# Mutating a minibinder against a bacterial DsrH family protein

The target was a bacterial protein of the DsrH family. Its binding site combined a largely hydrophobic helix face with neighbouring strands, loops and polar helical residues.

Target sequence: MALVLVKYGTDHPVEKLKIRSAKAEDKIVLIQNGVFWALEELETPAKVYAIKDDFLARGYSEEDSKVPLITYSEFIDLLEGEEKFIG

Starting minibinder, 90 residues: SSSHLNEFVKLVKKVSPKVARVITRDYNDFIASLKGEGLPPADAYGSLRGLLIAAFEYAIKRTKEKKELERLFNIVMSEIERELKAKLNS

This is the structural model for those sequences.
Amino acid sequence: MALVLVKYGTDHPVEKLKIRSAKAEDKIVLIQNGVFWALEELETPAKVYAIKDDFLARGYSEEDSKVPLITYSEFIDLLEGEEKFIG
Amino acid sequence: SSSHLNEFVKLVKKVSPKVARVITRDYNDFIASLKGEGLPPADAYGSLRGLLIAAFEYAIKRTKEKKELERLFNIVMSEIERELKAKLNS
Repeated sequence: MALVLVKYGTDHPVEKLKIRSAKAEDKIVLIQNGVFWALEELETPAKVYAIKDDFLARGYSEEDSKVPLITYSEFIDLLEGEEKFIG
Repeated sequence: SSSHLNEFVKLVKKVSPKVARVITRDYNDFIASLKGEGLPPADAYGSLRGLLIAAFEYAIKRTKEKKELERLFNIVMSEIERELKAKLNS
């Protein structure tokens, strides 16, 4: 059970691999440029979240996201709730 | 490298090593952005600022070093803002 951080965009092969390799018990949090993944249909069994502030800062509205948007405070709660995280 | 950022991270680490690690990553990304690497500086700044505020609110409720944490937080917030403004004005 891991929290997977994704910070690079949709053209980044390492980030794509991290998303595809995540397991159903894992969680993915999209941060910084990783929020561009929130516009994609993702091939992953993991629950996916995007940082609201990062997503909105790039010119989107909340309705554009295909995944739940979370605050940094909610991100910290997720981070504290996982046994390990993958950056 | 900021000595005040390092001291702030040390205090946060006593409460949450994971939060401290993410702060360090976002700070390094911000510093890299000022050198033209990775994200635009304003985007890296926005992420770092948001994280620092949330981390402070989390840690201040849980630390025995409240005065020192608040002092370092205020200094760090001022320092990153000055660094961004200096970059945007260059």

Every structure and binding outcome described here came from computation, and none was measured.

At the start, binder helix 2 laid V19, V22 and R21 across target I76, F75 and F85. Binder K18 hydrogen bonded to the target backbone at L79 and E82, while binder D29 formed a salt bridge with target K7, which also lay near the like charge of binder R25. On helix 3, binder L51 and A54 rested on target Y72, and binder Y58 covered target I76 and E80. Binder S16 and S47 hydrogen bonded to target E80 and D54, respectively.

## Trial 1: P40E

For the P40E variant, the predicted verdict was a much better binder than the starting design. Neither proline nor glutamate made a lasting target contact from this loop position. Elsewhere, binder L51 picked up target F75, and binder R25 stopped packing against target K7.

Those shifts hardly explain so large a gain, though removing proline may have let the loop seat the helices differently. P40E was kept, and this variant became the current lead.

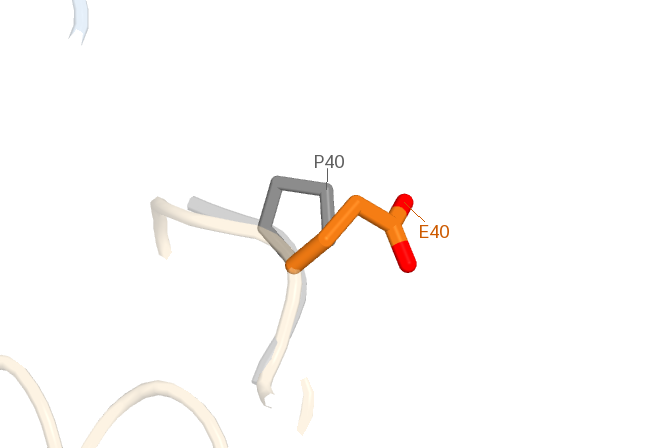
P40E, with no target residue near enough to draw; close-ups show the old side chain in gray, the new one in orange and target residues in blue. These views use one predicted model apiece and draw its polar contacts as dashes; the text follows the consensus of the predictions, so the two can differ.

## Trial 2: D26L

For mutation D26L, the computed binding call was much weaker than the current lead. Binder D26, on helix 2, had only grazed target Q32, and with leucine there the complex could not be modelled reliably. That left no trustworthy new contacts to explain the loss, and the variant was set aside.

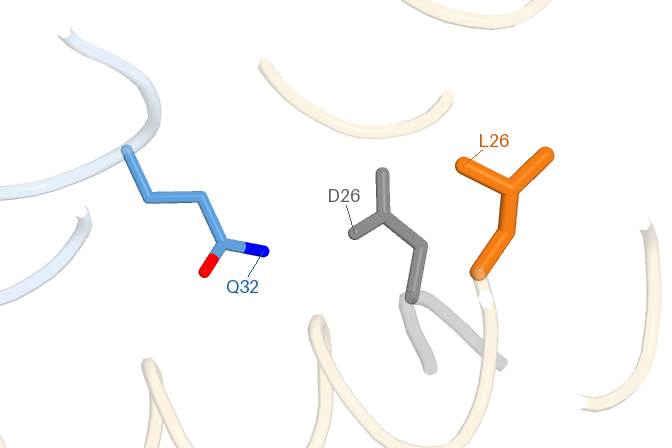
D26L overlaid on the earlier design's pose, beside target Q32.

## Trial 3: R21Q

R21Q left predicted binding to the target about unchanged. In the current lead, this helix 2 arginine had no persistent target contact, whereas glutamine lay against target F85. The new contact brought no clear benefit, and the positive charge seemed dispensable. R21 stayed.

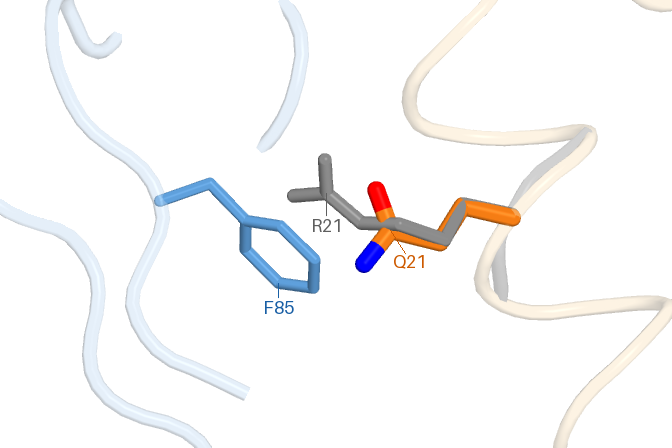
R21Q beside target F85.

## Trial 4: A55L

Compared with the current lead, the predicted outcome for A55L was a large loss. Binder A55, on helix 3, had just brushed target I76, and leucine packed against it more fully. Binder V19 also gained target L79, but binder K18 lost its hydrogen bond to that residue's backbone.

The extra bulk may have shifted the binder enough to disturb a polar anchor. Alanine was retained.

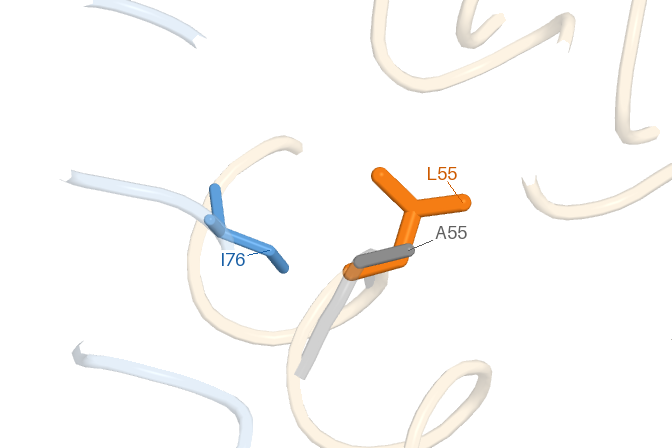
A55L beside target I76.

## Trial 5: S16H/Y58T

Introducing S16H/Y58T gave much looser modelled binding. In the binder loop, H16 kept serine's hydrogen bond to target E80 and added packing against target I76 and E80. On helix 3, Y58 had covered those same residues, but the shorter T58 scarcely reached I76. New salt bridges joined binder D43 to target R58 and binder R62 to target E80.

Losing the aromatic cover was a plausible cause, although neither mutation was tested alone. Both were dropped.

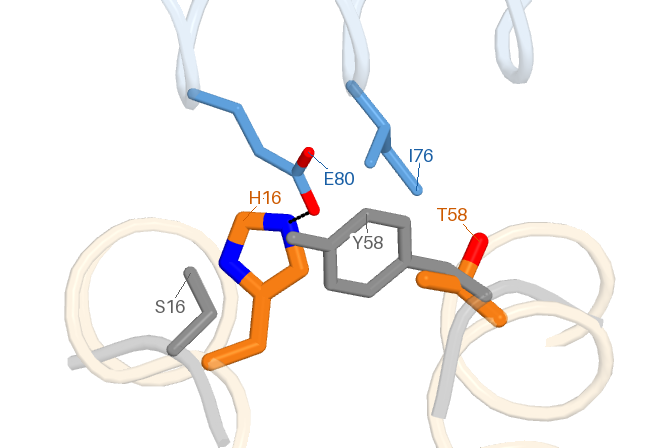
S16H/Y58T with target I76 and E80.

## Trial 6: K18E

The predicted verdict on K18E was an impaired binder. From helix 2, lysine had leaned on target L79 and hydrogen bonded to its backbone. Glutamate gave up both interactions and touched target F85 instead.

A carboxylate cannot donate a hydrogen bond to a backbone carbonyl, and its charge was probably unwelcome near target E80 and E82. K18 stayed.

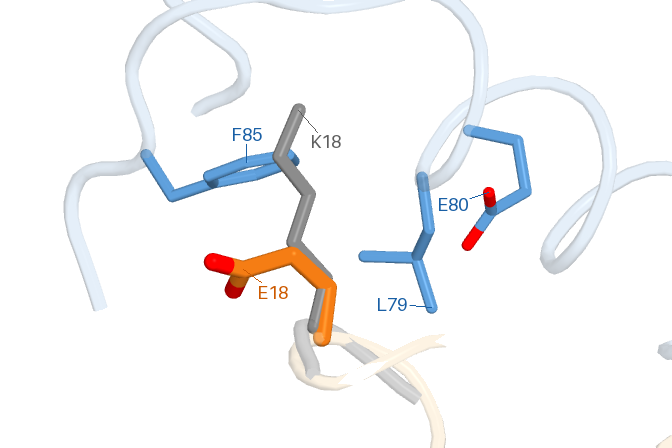
K18E with target L79, E80 and F85.

## Trial 7: A55V

With A55V, the computed call was greatly weakened binding relative to the current lead. Valine, like alanine, only skimmed target I76, so the contacts did not explain the result. Valine's branching close to the backbone suits helices poorly, but since leucine had also failed, limited room was the simpler inference. The mutation was discarded.

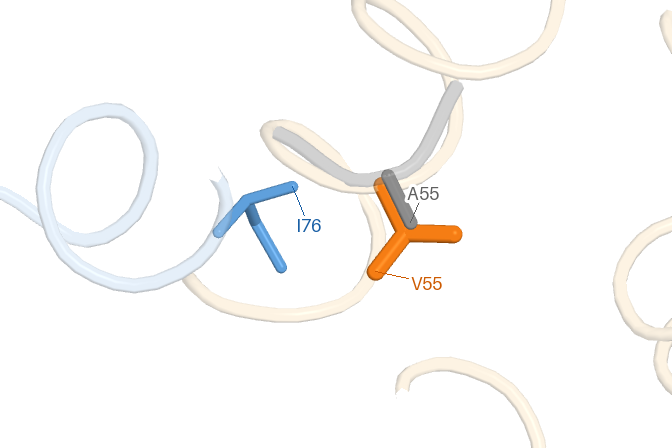
A55V beside target I76.

## Trial 8: A54L

A54L sharply weakened predicted binding. Binder A54 had sat directly against target Y72, and the leucine variant yielded no dependable bound arrangement. A methyl group lets a helix approach an aromatic ring closely, so the larger side chain may have held helix 3 off the target. A54 was retained.

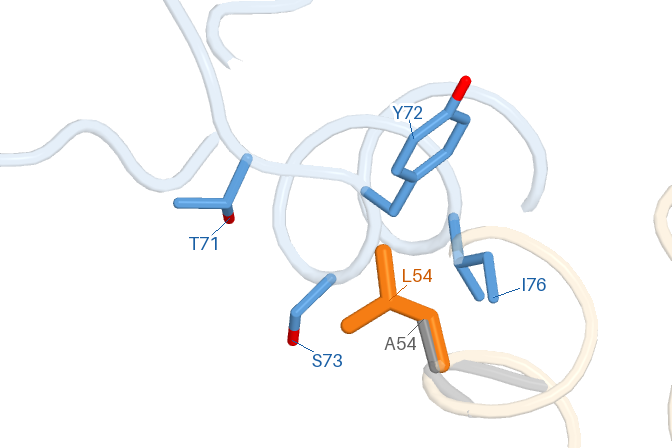
A54L overlaid on the earlier design's pose, with target T71, Y72, S73 and I76.

## Trial 9: L51Y

Against the current lead, the computed outcome for L51Y was a loss. On helix 3, leucine had nestled against target Y72 and F75. Tyrosine kept both and added target I76, while binder R25 regained its packing with target K7.

A rigid ring with a polar hydroxyl may have fitted this hydrophobic patch less well despite reaching more of it. Leucine stayed.

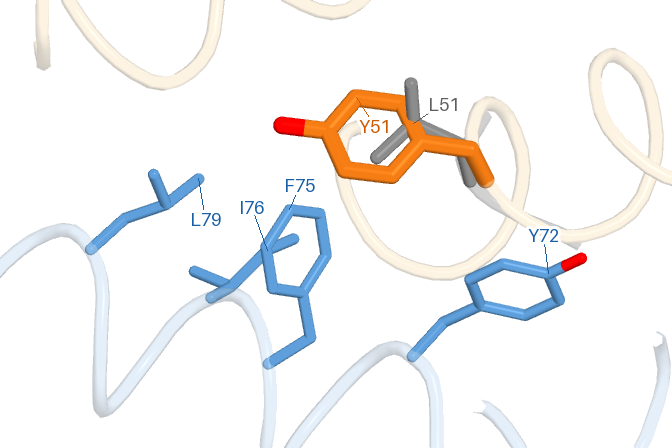
L51Y with target Y72, F75, I76 and L79.

## Trial 10: L51I

When L51I was introduced, modelled binding became far looser. Isoleucine also contacted target Y72, F75 and I76, but binder V22 lost a contact with target L79.

Leucine and isoleucine share a size and a hydrophobic character, so the result pointed to shape. Branching nearer the backbone may have altered how both helices sat on the target. The current lead kept L51.

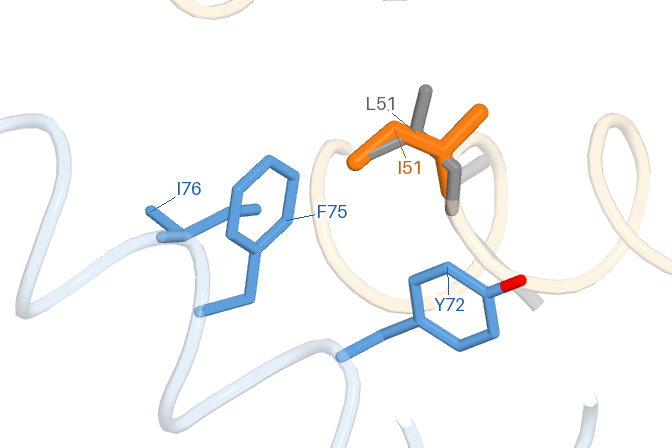
L51I with target Y72, F75 and I76.

## Trial 11: D29W/Y58N

For D29W/Y58N, the predicted verdict was a severely impaired binder. On helix 2, tryptophan traded the salt bridge with target K7 for packing against target K7, I31 and Q32. On helix 3, asparagine still met target I76 but no longer E80. Binder R25 gained target L5, and binder D43 paired with target R58.

Either the missing charge pair or the missing tyrosine could have been responsible, as could tryptophan's bulk. Neither mutation was carried forward.

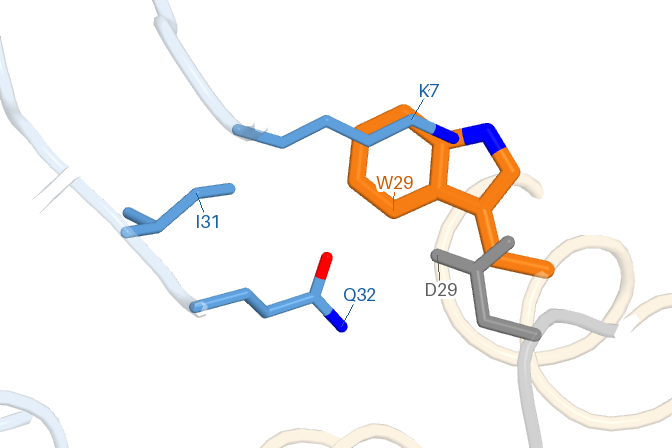
D29W with target K7, I31 and Q32.

## Trial 12: D43L

For D43L, the computed binding call was an improvement over the current lead. Binder D43, on helix 3, had made only glancing contact with target R58. Leucine settled against both target A57 and R58, and binder R25 again packed against target K7.

Arginine has a nonpolar stretch below its charged tip, and together with the neighbouring alanine this probably offered leucine a small hydrophobic ledge. D43L joined P40E in the current lead.

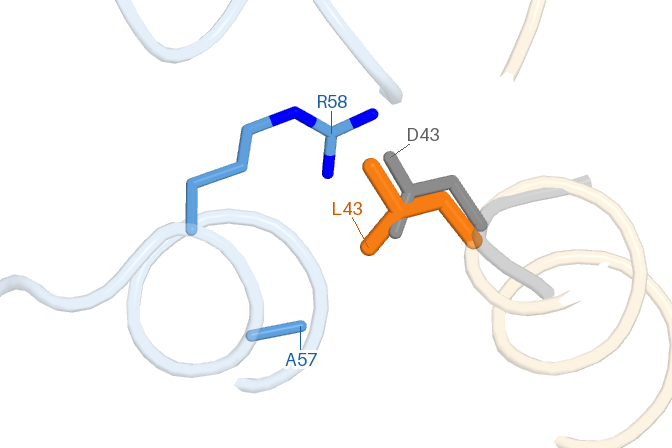
D43L with target A57 and R58.

## Trial 13: R21V

R21V made little difference to predicted binding. Binder R21 lay against target F85 in the current lead, and valine did the same, while binder R25 lost its packing with target K7. Together with the glutamine result, this suggested a position tolerant of both size and charge. The mutation was not kept.

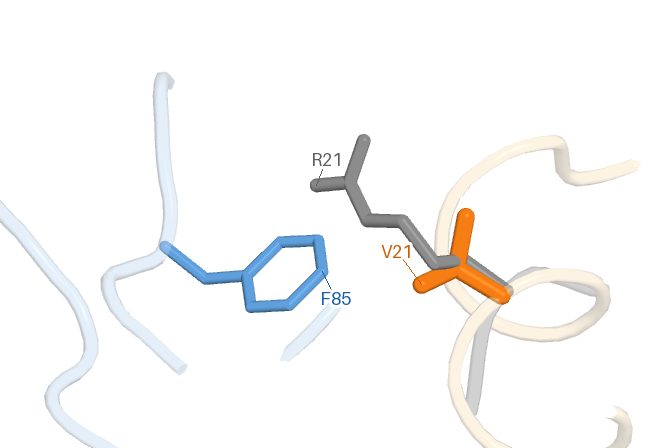
R21V beside target F85.

## Trial 14: R25M/D26L

With the current lead as the comparison, the predicted outcome for R25M/D26L was a gain. On helix 2, methionine removed the like charge next to target K7, kept the packing there and reached target L5. Binder L26 lay against target I31 and Q32, where aspartate had merely grazed Q32. Binder A54 also picked up target S73.

D26L alone had fared very badly, so its effect evidently depended on context. Relieving the repulsion at position 25 may have let both hydrophobic side chains settle onto the target strands. However, R25M was never tested alone, and D43L had arrived in the meantime. Both mutations entered the current lead.

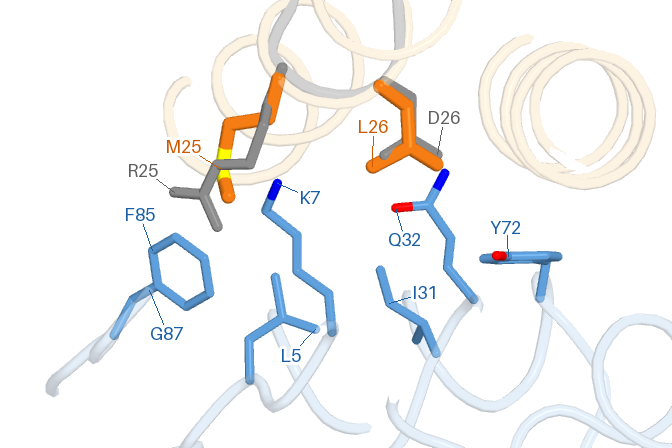
R25M/D26L with target L5, K7, I31, Q32, Y72, F85 and G87.

## Trial 15: E57Y

Introducing E57Y held modelled binding about steady. Glutamate on helix 3 had lightly touched target S73, and tyrosine found no consistent partner. The position seemed too peripheral for a ring to help, and E57 stayed.

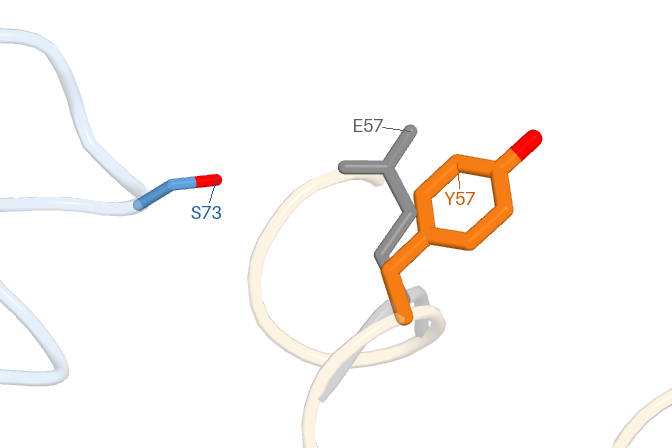
E57Y near target S73.

## Trial 16: N6K/M25I

The predicted verdict on N6K/M25I was a roughly equivalent binder. Binder position 6, on helix 1, had no stable target contact before or after. At position 25, isoleucine kept target K7 and exchanged target L5 for F85.

This was consistent with position 25 accepting more than one uncharged, hydrophobic side chain, although the mutations were not separated. Neither was kept.

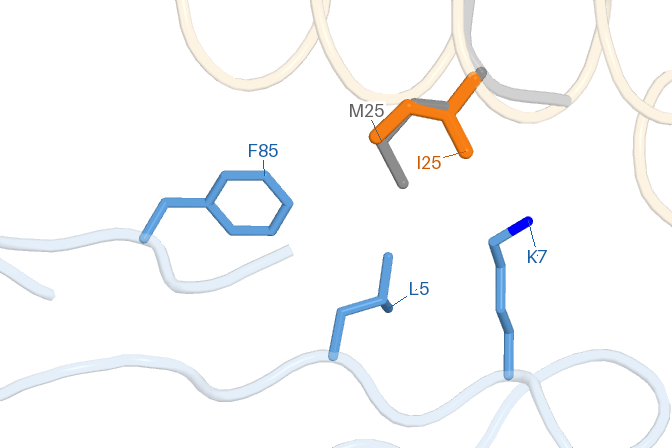
M25I with target L5, K7 and F85.

## Trial 17: A55M

For A55M, the computed call was weaker binding than the current lead. Methionine pressed against target I76, which alanine had hardly reached, while binder L26 lost target I31.

The setback was milder than those with leucine or valine, perhaps because methionine is flexible, though the current lead had also changed. All three results suggested little spare room here, and A55 stayed.

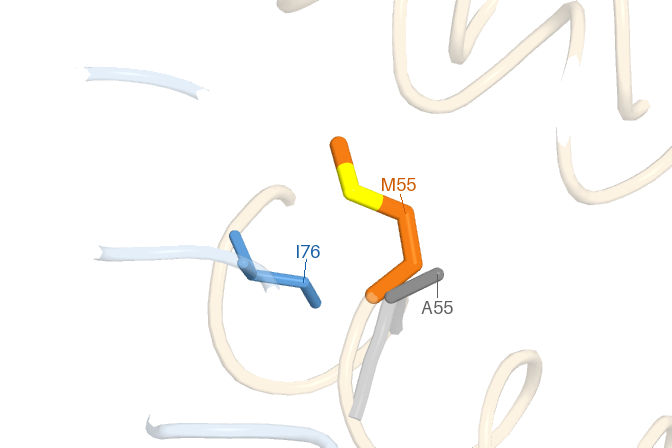
A55M beside target I76.

## The best design

The best design came from trial 14 and carried R25M/D26L/P40E/D43L. It was predicted to bind far better than the start, and its interface was modelled with confidence.

Final sequence: SSSHLNEFVKLVKKVSPKVARVITMLYNDFIASLKGEGLEPALAYGSLRGLLIAAFEYAIKRTKEKKELERLFNIVMSEIERELKAKLNS

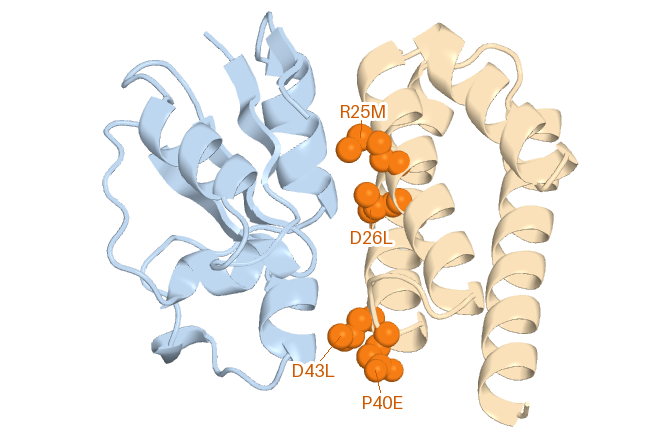
The final complex, with the target in pale blue, the binder in pale orange and the side chains of R25M/D26L/P40E/D43L as orange spheres.

## What this target wants from a binder

The predictions favored a close hydrophobic fit over target Y72, F75, I76 and F85, supplied by binder V19, V22, L51, A54 and Y58. Position 51 did best as leucine, and positions 54 and 55 as alanine. Y58 looked worth keeping, although it was only replaced alongside other mutations.

Around that core, the favored design kept polar anchors: binder K18 to the target backbone, binder S16 and S47 to target E80 and D54, and binder D29 to target K7. Of these, only K18 was tested alone. The predictions also favored leucine at binder position 43 against target A57 and R58, and a hydrophobic pair at 25 and 26 over target L5, K7, I31 and Q32. Glutamate beat proline at binder position 40 without a lasting contact of its own, while the substitutions at 21 and 57 mattered little.

The changes to avoid, by these predictions, were extra bulk at binder positions 54 or 55, tyrosine or isoleucine at 51, a negative charge at 18, and leucine at 26 without its accompanying mutations.